User: The target is a nucleoside 2-deoxyribosyltransferase from candidate phyla bacteria, and its site spans helices and neighbouring loops.

Target sequence: MPTIAICSSADFYEQVNEIADQLTELGYTPIVPHTAKVMKESGDYEVSHYKTWFDNADNYNKKAELMTKHFKEIEKSDSILVVNEAKHGIPNYIGPNVLMEMAIAFYLGKPIYILNELPENSAFEEELKGFMPTVLGGQLEAIQ

Starting nanobody: EVQLVESGGGLVQAGGSLRLSCVASGIDISNDWLAWYRQPPGNERDWVATIGTSSANYADSVKGRFTVSRDNAKNTLYLQMNSLEPEDTATYYCWDFERIIWGQGTLVTVSS

Modelled complex:
Amino acid sequence: MPTIAICSSADFYEQVNEIADQLTELGYTPIVPHTAKVMKESGDYEVSHYKTWFDNADNYNKKAELMTKHFKEIEKSDSILVVNEAKHGIPNYIGPNVLMEMAIAFYLGKPIYILNELPENSAFEEELKGFMPTVLGGQLEAIQ
Amino acid sequence: EVQLVESGGGLVQAGGSLRLSCVASGIDISNDWLAWYRQPPGNERDWVATIGTSSANYADSVKGRFTVSRDNAKNTLYLQMNSLEPEDTATYYCWDFERIIWGQGTLVTVSS
């Protein structure tokens, strides 16, 4: 069963959980971020309810722990899937955390799939194109 | 066996105070992120507060009235509820972010 680590802004984690079910039906083993699993079980998809590090600098140890955990999940996976929906009126949004995860996958030689088109007018345009991701055009069946 | 057990609920008049406890057994919650949720009668579960290792975040409806805290030596999460209103009537649940487990709940009834 090929494994796919899902990389996404937390704003899209409800969609990530749906996509994970679809990947399973297609014969893949999705690796879902821990917070997305928490949100599914709680039924609460409000991102601010799961973040306290912006209120107290001492909580950045938890941020580092979560980042490290997800980087290790990427390392163990066969590929990654970037889920890039609209955020705050910006279509196909990719933020700095996902950019770092794409960089890890790129360095490790893992195929990078991106669900939707690359974001236009992104501050990271050169980097995103340089990763040479496979654009799925909304179609999970296009993963090989 | 791993479980979270809430206590301290009861009947209180509006304007009153209660302190809820959530005691963990079978696990060490010292470094876990924890939360309180509540379920008003006939309604869905609502978020109340989340606490990390030292800092907390609160629902707007409870800010300034509720304080979440932890005592790691007792493996216990607390919710101090002040200036209670009838709209605070609910079953209160504690939640462990790392373990993805709920407590069984404790009922708080605020009479007008």

How do they meet?

Expert: All structures and binding effects here are computed predictions, not measurements. Numbering is sequential along each chain and follows no antibody scheme. The binder's CDR3 lies against the target helix carrying His34, Val38 and Glu41, while CDR1 and CDR2 face the loop around target Thr52.

User: What does the first trial, W33D+S54Q+I100H, do?

Expert: It gives a far poorer predicted binder. Originally, CDR1 Trp33 rests on target Thr52, Trp53 and Lys62, CDR2 Ser54 hydrogen-bonds to target Asn56, and CDR3 Ile100 covers the helix. The variant cannot be placed reliably, but trading two hydrophobic side chains for polar ones plausibly costs packing.

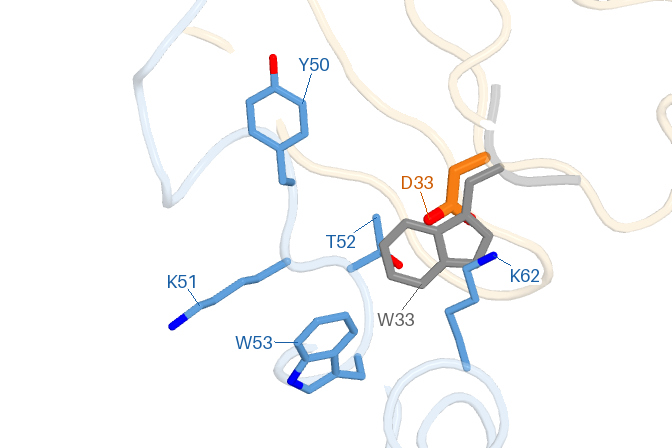
W33D is shown near target Thr52, Trp53 and Lys62, with the old side chain gray, the new one orange and target residues blue. Throughout, dashed lines are the polar contacts of just the one model drawn; the text counts only contacts that most of the models share.

User: And G52N+N57Y+I100Y?

Expert: This is also a far poorer predicted binder, with no dependable pose. In the starting CDR2, Gly52 grazes target Thr52 and Asn57 hydrogen-bonds to the backbone of target Ser48. All three replacements are larger, so crowding is possible, but no single mutation can be blamed.

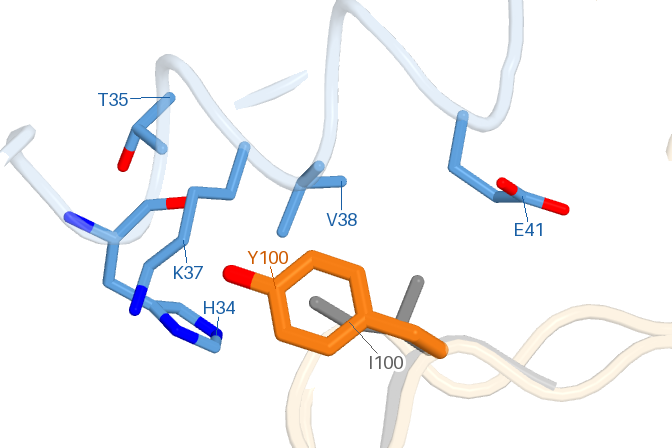
I100Y is overlaid on the earlier design's pose, beside target His34, Val38 and Glu41.

User: How about S54A+S55Y+F97M?

Expert: It is a comparable predicted binder, so the start remains the current lead. The CDR2 serines give up their hydrogen bonds, while Tyr55 lies against target Thr52, Asp55 and Asn56, perhaps compensating. In CDR3, Met97 packs less widely than phenylalanine but retains target Val38 and Tyr50, plus its backbone hydrogen bond to target His34.

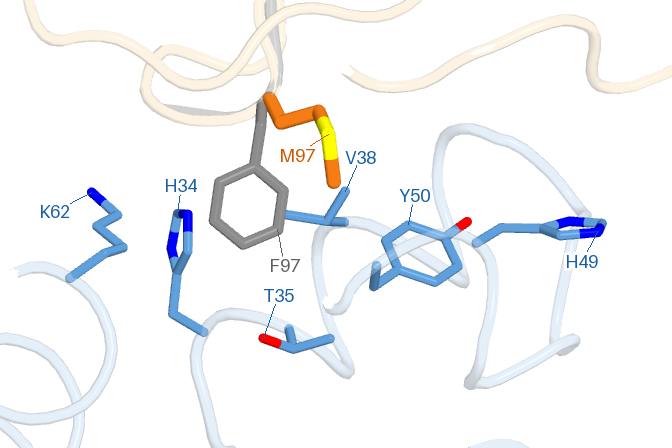
F97M is shown with target His34, Thr35, Val38 and Tyr50.

User: What comes of W33Y+T50Q+E98H?

Expert: A poorer predicted binder results. In the current lead, CDR2 Thr50 hydrogen-bonds to the backbone of target His49, and CDR3 Glu98 forms a salt bridge with target Lys62. Removing that negative charge and shrinking binder Trp33 may both hurt, though the new contacts are too uncertain to tell.

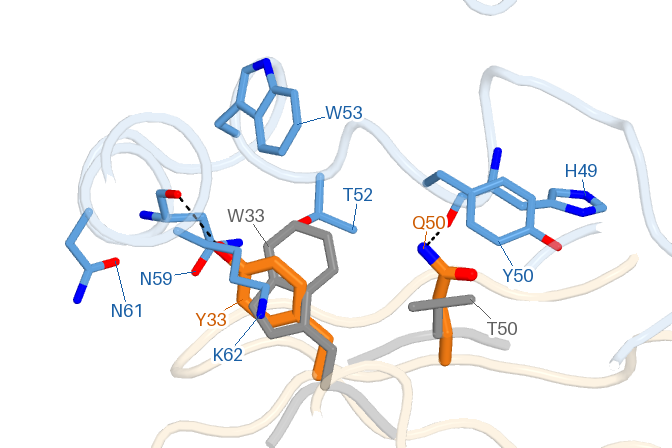
W33Y+T50Q appears beside target His49, Thr52, Trp53 and Lys62.

User: What about W33Q+N57D?

Expert: This is a better predicted binder and becomes the current lead. Binder Gln33 still touches target Trp53 and adds hydrogen bonds to the backbones of target Tyr50 and Trp53. An amide can both donate and accept, which may suit exposed backbone. Binder Asp57 loses the bond to target Ser48, and binder Phe97 loses packing against target His34 and Thr35. The glutamine offers the more visible explanation, but neither mutation is tested alone.

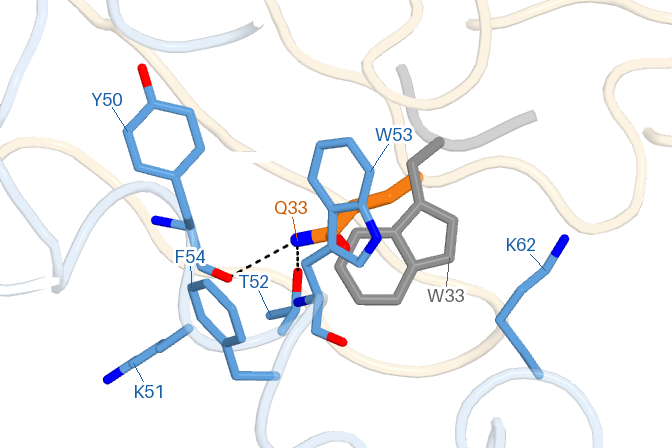
W33Q is shown among target Tyr50, Thr52, Trp53 and Lys62.

User: From there, what does D57N+F97M+I100P do?

Expert: It makes a far poorer predicted binder that cannot be confidently positioned. Binder Asn57 and Met97 both occur in an earlier, tolerated variant, so suspicion falls on Pro100. Proline restricts the backbone and replaces an isoleucine spanning target His34, Lys37, Val38 and Glu41.

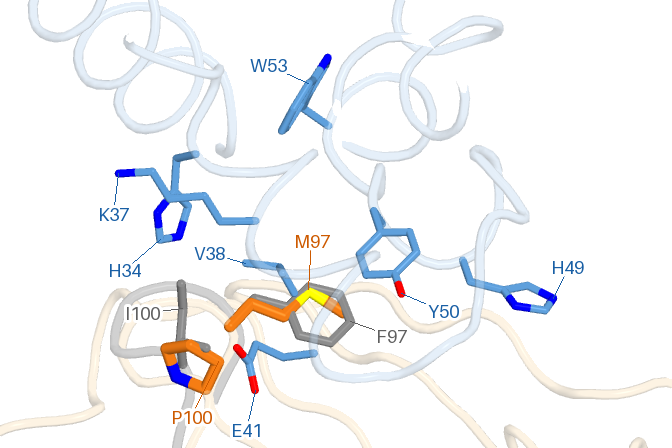
F97M+I100P is drawn with target His34, Lys37, Val38, Glu41 and Tyr50.

User: And Q33F+T53D+S54R?

Expert: The result is about as good a predicted binder, and it is not kept. Binder Phe33 exchanges glutamine's hydrogen bonds for packing against target Thr52, Trp53 and Lys62. In CDR2, Asp53 preserves a bond to target Asn59, Arg54 leans on target Asp58 where serine hydrogen-bonded, and Thr50 loses its bond to target His49. Added packing may offset the lost bonds.

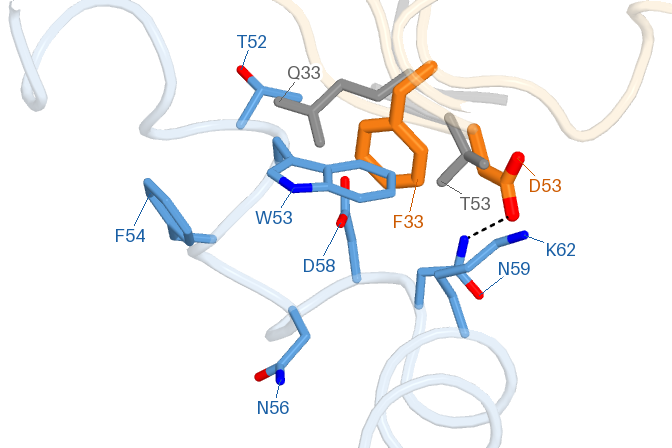
Q33F+T53D appears with target Thr52, Trp53, Asn59 and Lys62.

User: How does N31V+T53I+S55N fare?

Expert: It is a poorer predicted binder. Binder Ile53 lacks the hydroxyl for threonine's hydrogen bond to target Asn59, a plausible cost. Binder Asn55 bonds to the backbone of target Thr52 instead of to Asn56, while CDR1 position 31 only brushes target Lys62 either way.

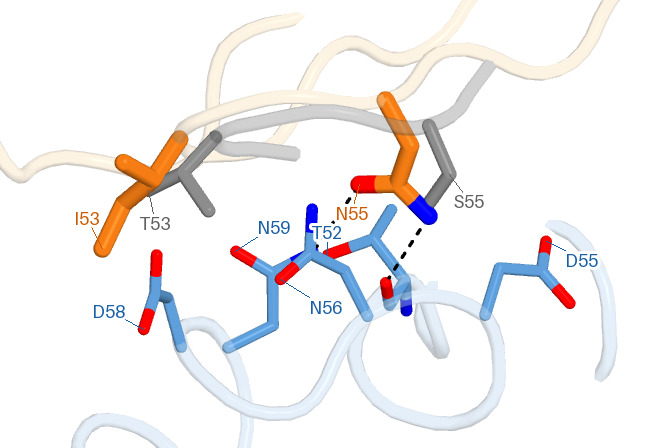
T53I+S55N is shown near target Thr52, Asn56 and Asn59.

User: What happens with I51F+F97Y+I100F?

Expert: Again the variant is a poorer predicted binder. Binder Tyr97 and Phe100 keep their predecessors' packing partners, but the backbone bond from position 97 to target His34 disappears. CDR2 position 51 also loses its faint touch on target Thr52. The extra bulk may shift how CDR3 sits on the helix.

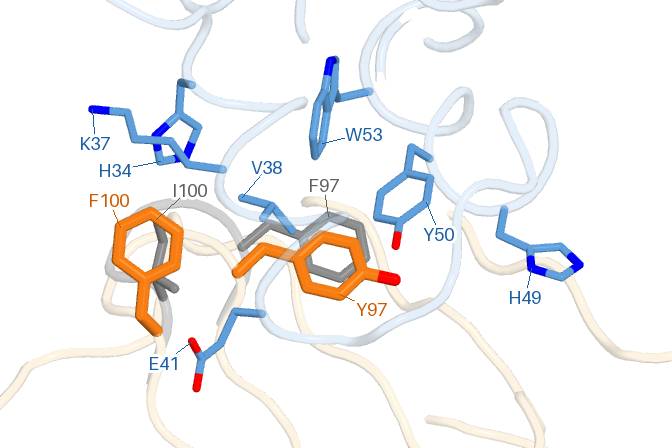
F97Y+I100F is drawn beside target His34, Val38, Glu41 and Tyr50.

User: And D32E+I51V+S55A?

Expert: Neither a better nor a poorer predicted binder emerges, so the current lead stays. CDR1 Glu32 loses a marginal contact with target Lys62, and binder Val51 still skims target Thr52. Hydrogen bonds from binder Ser55 to target Asn56 and from binder Gln33 to target Tyr50 vanish, suggesting that neither is essential.

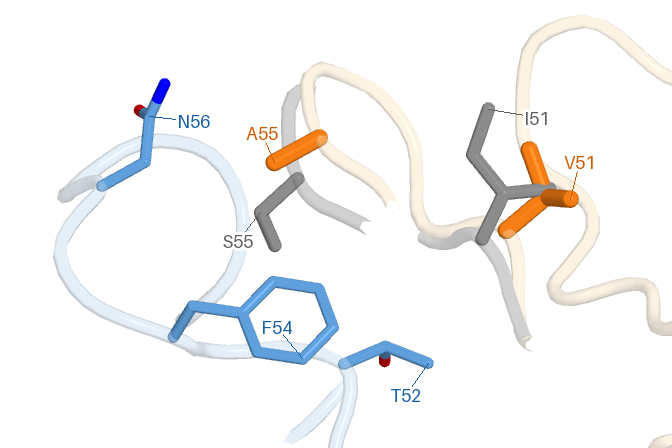
I51V+S55A appears near target Thr52, Phe54 and Asn56.

User: What does F97V+I100H give?

Expert: It gives a far poorer predicted binder, without a trustworthy pose. Binder Phe97 and Ile100 both cover target Val38 in the current lead. A short valine and a more polar histidine probably cover that hydrophobic patch less well.

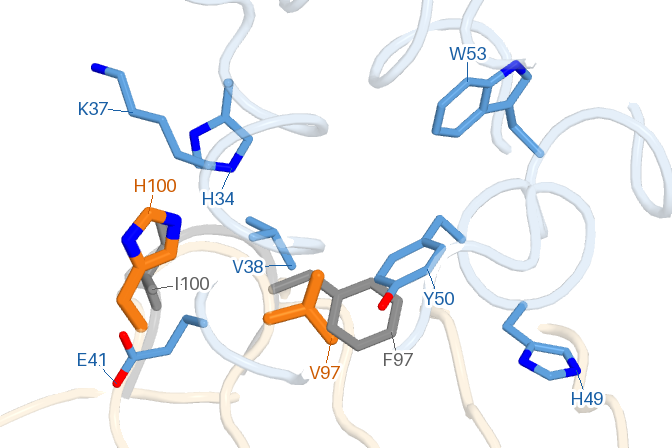
F97V+I100H is shown with target His34, Val38, Glu41 and Tyr50.

User: How about G52K+F97L?

Expert: This too is a far poorer predicted binder, and its placement is unresolved. Binder Lys52 puts a long, charged side chain where glycine just reaches target Thr52, and Leu97 removes the ring lying against target Val38 and Tyr50. Either could be responsible.

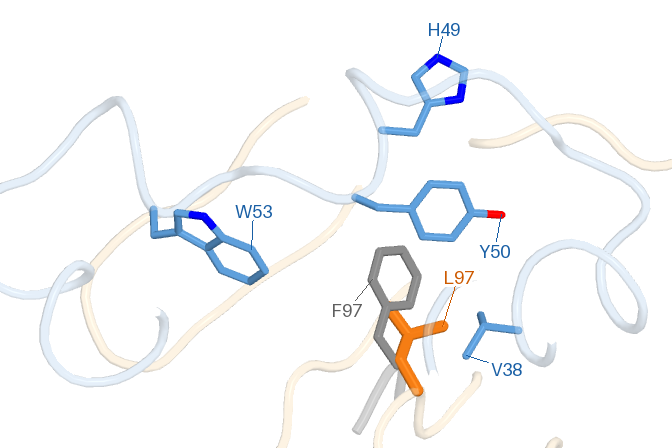
F97L is drawn near target Val38, His49, Tyr50 and Trp53.

User: And N31D+E98L?

Expert: That pair yields a poorer predicted binder. Binder position 31 remains barely in reach of target Lys62. Binder Leu98 gains a backbone hydrogen bond to target His34 but cannot form glutamate's salt bridge with Lys62, which likely matters more.

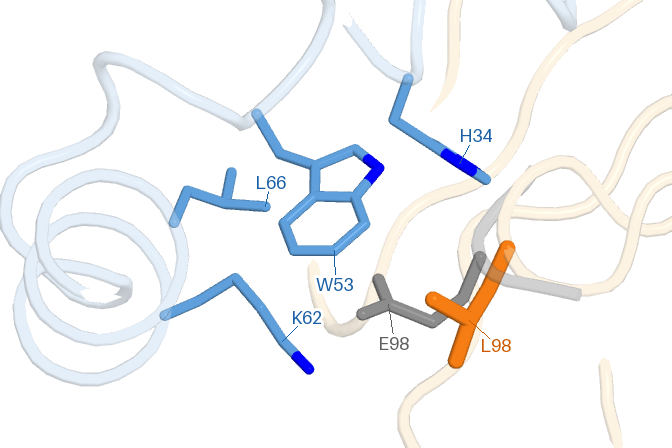
E98L appears with target His34, Trp53, Lys62 and Leu66.

User: What comes of T50V+G52N+W95M?

Expert: It is a far better predicted binder and becomes the current lead. Binder Val50 gives up the bond to target His49, while Asn52 gains a hydrogen bond to target Thr52. In CDR3, Met95 contacts target Glu41 and Ser42, where tryptophan met Val38 and Glu41. Framework Trp102 now packs against and hydrogen-bonds to target Glu41, perhaps because the slimmer methionine leaves room. Credit cannot be divided, but G52N's earlier appearance in a far poorer variant shows how much accompanying mutations matter.

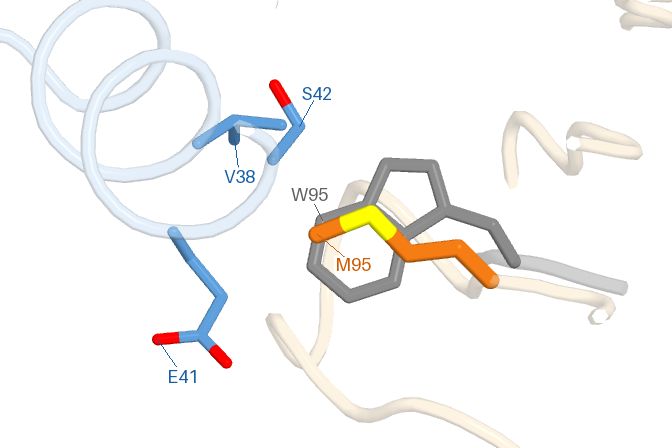
W95M is shown beside target Val38, Glu41 and Ser42.

User: From there, how does S54D+I100G fare?

Expert: It is a far poorer predicted binder. Without a side chain, binder Gly100 abandons the packing on target His34, Lys37 and Val38 and scarcely reaches Glu41. Binder Asp54 also loses serine's hydrogen bond to target Asn59. Uncovering the helix is probably the larger cost.

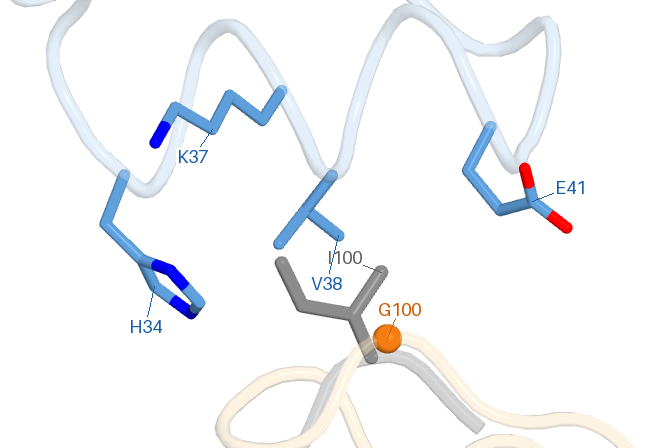
I100G is drawn with target His34, Lys37, Val38 and Glu41.

User: What about S55G+E98D?

Expert: A better predicted binder results, and it becomes the current lead. Binder Glu98 by now only grazes target Lys62, whereas the shorter Asp98 restores the salt bridge, despite the like charge of nearby target Glu65. Binder Gly55 drops a bond to the backbone of target Thr52. However, binder Val50 settles against target Phe54, and binder Gln33 and Ser54 gain bonds to the backbones of target Lys51 and Asn59, respectively. Glycine's flexibility may let CDR2 fit more closely, though the two effects are not separated.

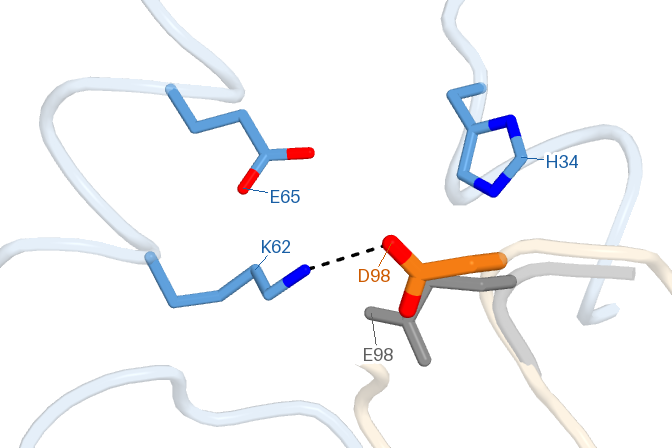
E98D appears near target His34, Lys62 and Glu65.

User: Which design is best overall?

Expert: The one carrying W33Q+T50V+G52N+S55G+N57D+W95M+E98D. It is a far better predicted binder than the start, with a confidently modelled interface.

Final sequence: EVQLVESGGGLVQAGGSLRLSCVASGIDISNDQLAWYRQPPGNERDWVAVINTSGADYADSVKGRFTVSRDNAKNTLYLQMNSLEPEDTATYYCMDFDRIIWGQGTLVTVSS

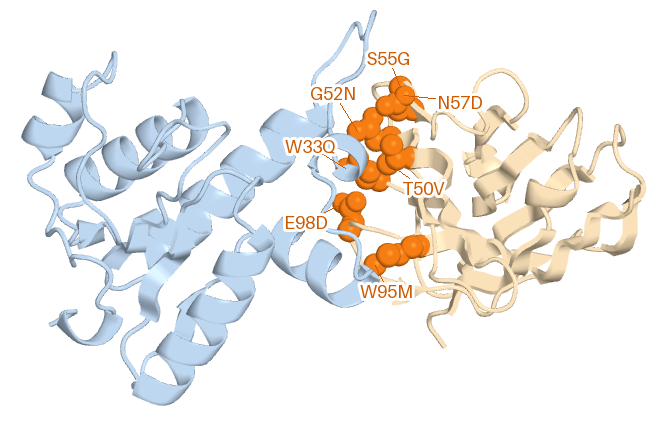
The whole final complex shows the target in pale blue and the binder in pale orange, with side chains that differ from the start as orange spheres.

User: What does this target want from a binder?

Expert: The predictions favor hydrophobic cover around target Val38, supplied by binder Ile100 and Phe97, with the latter's backbone bonded to target His34. Beside them, a flexible Met95 and aromatic Trp102 meet target Glu41 and Ser42. A short acid at binder position 98 pairs with target Lys62.

Along the target's loop, they favor modest polar side chains that reach its backbone, namely binder Gln33, Asn52 and Ser54, alongside a small Val50 and Gly55. In the final model, binder Asp57 forms a salt bridge with target Lys51, while framework Tyr37 and Trp47 hold target Asp44 and His49, respectively.

They disfavor replacing binder Ile100 with glycine, proline or aromatic residues, and removing the acid at 98. Valine, leucine and tyrosine at 97 also appear only in poorer predicted binders. Every trial combines mutations, so these preferences for individual positions remain inferences.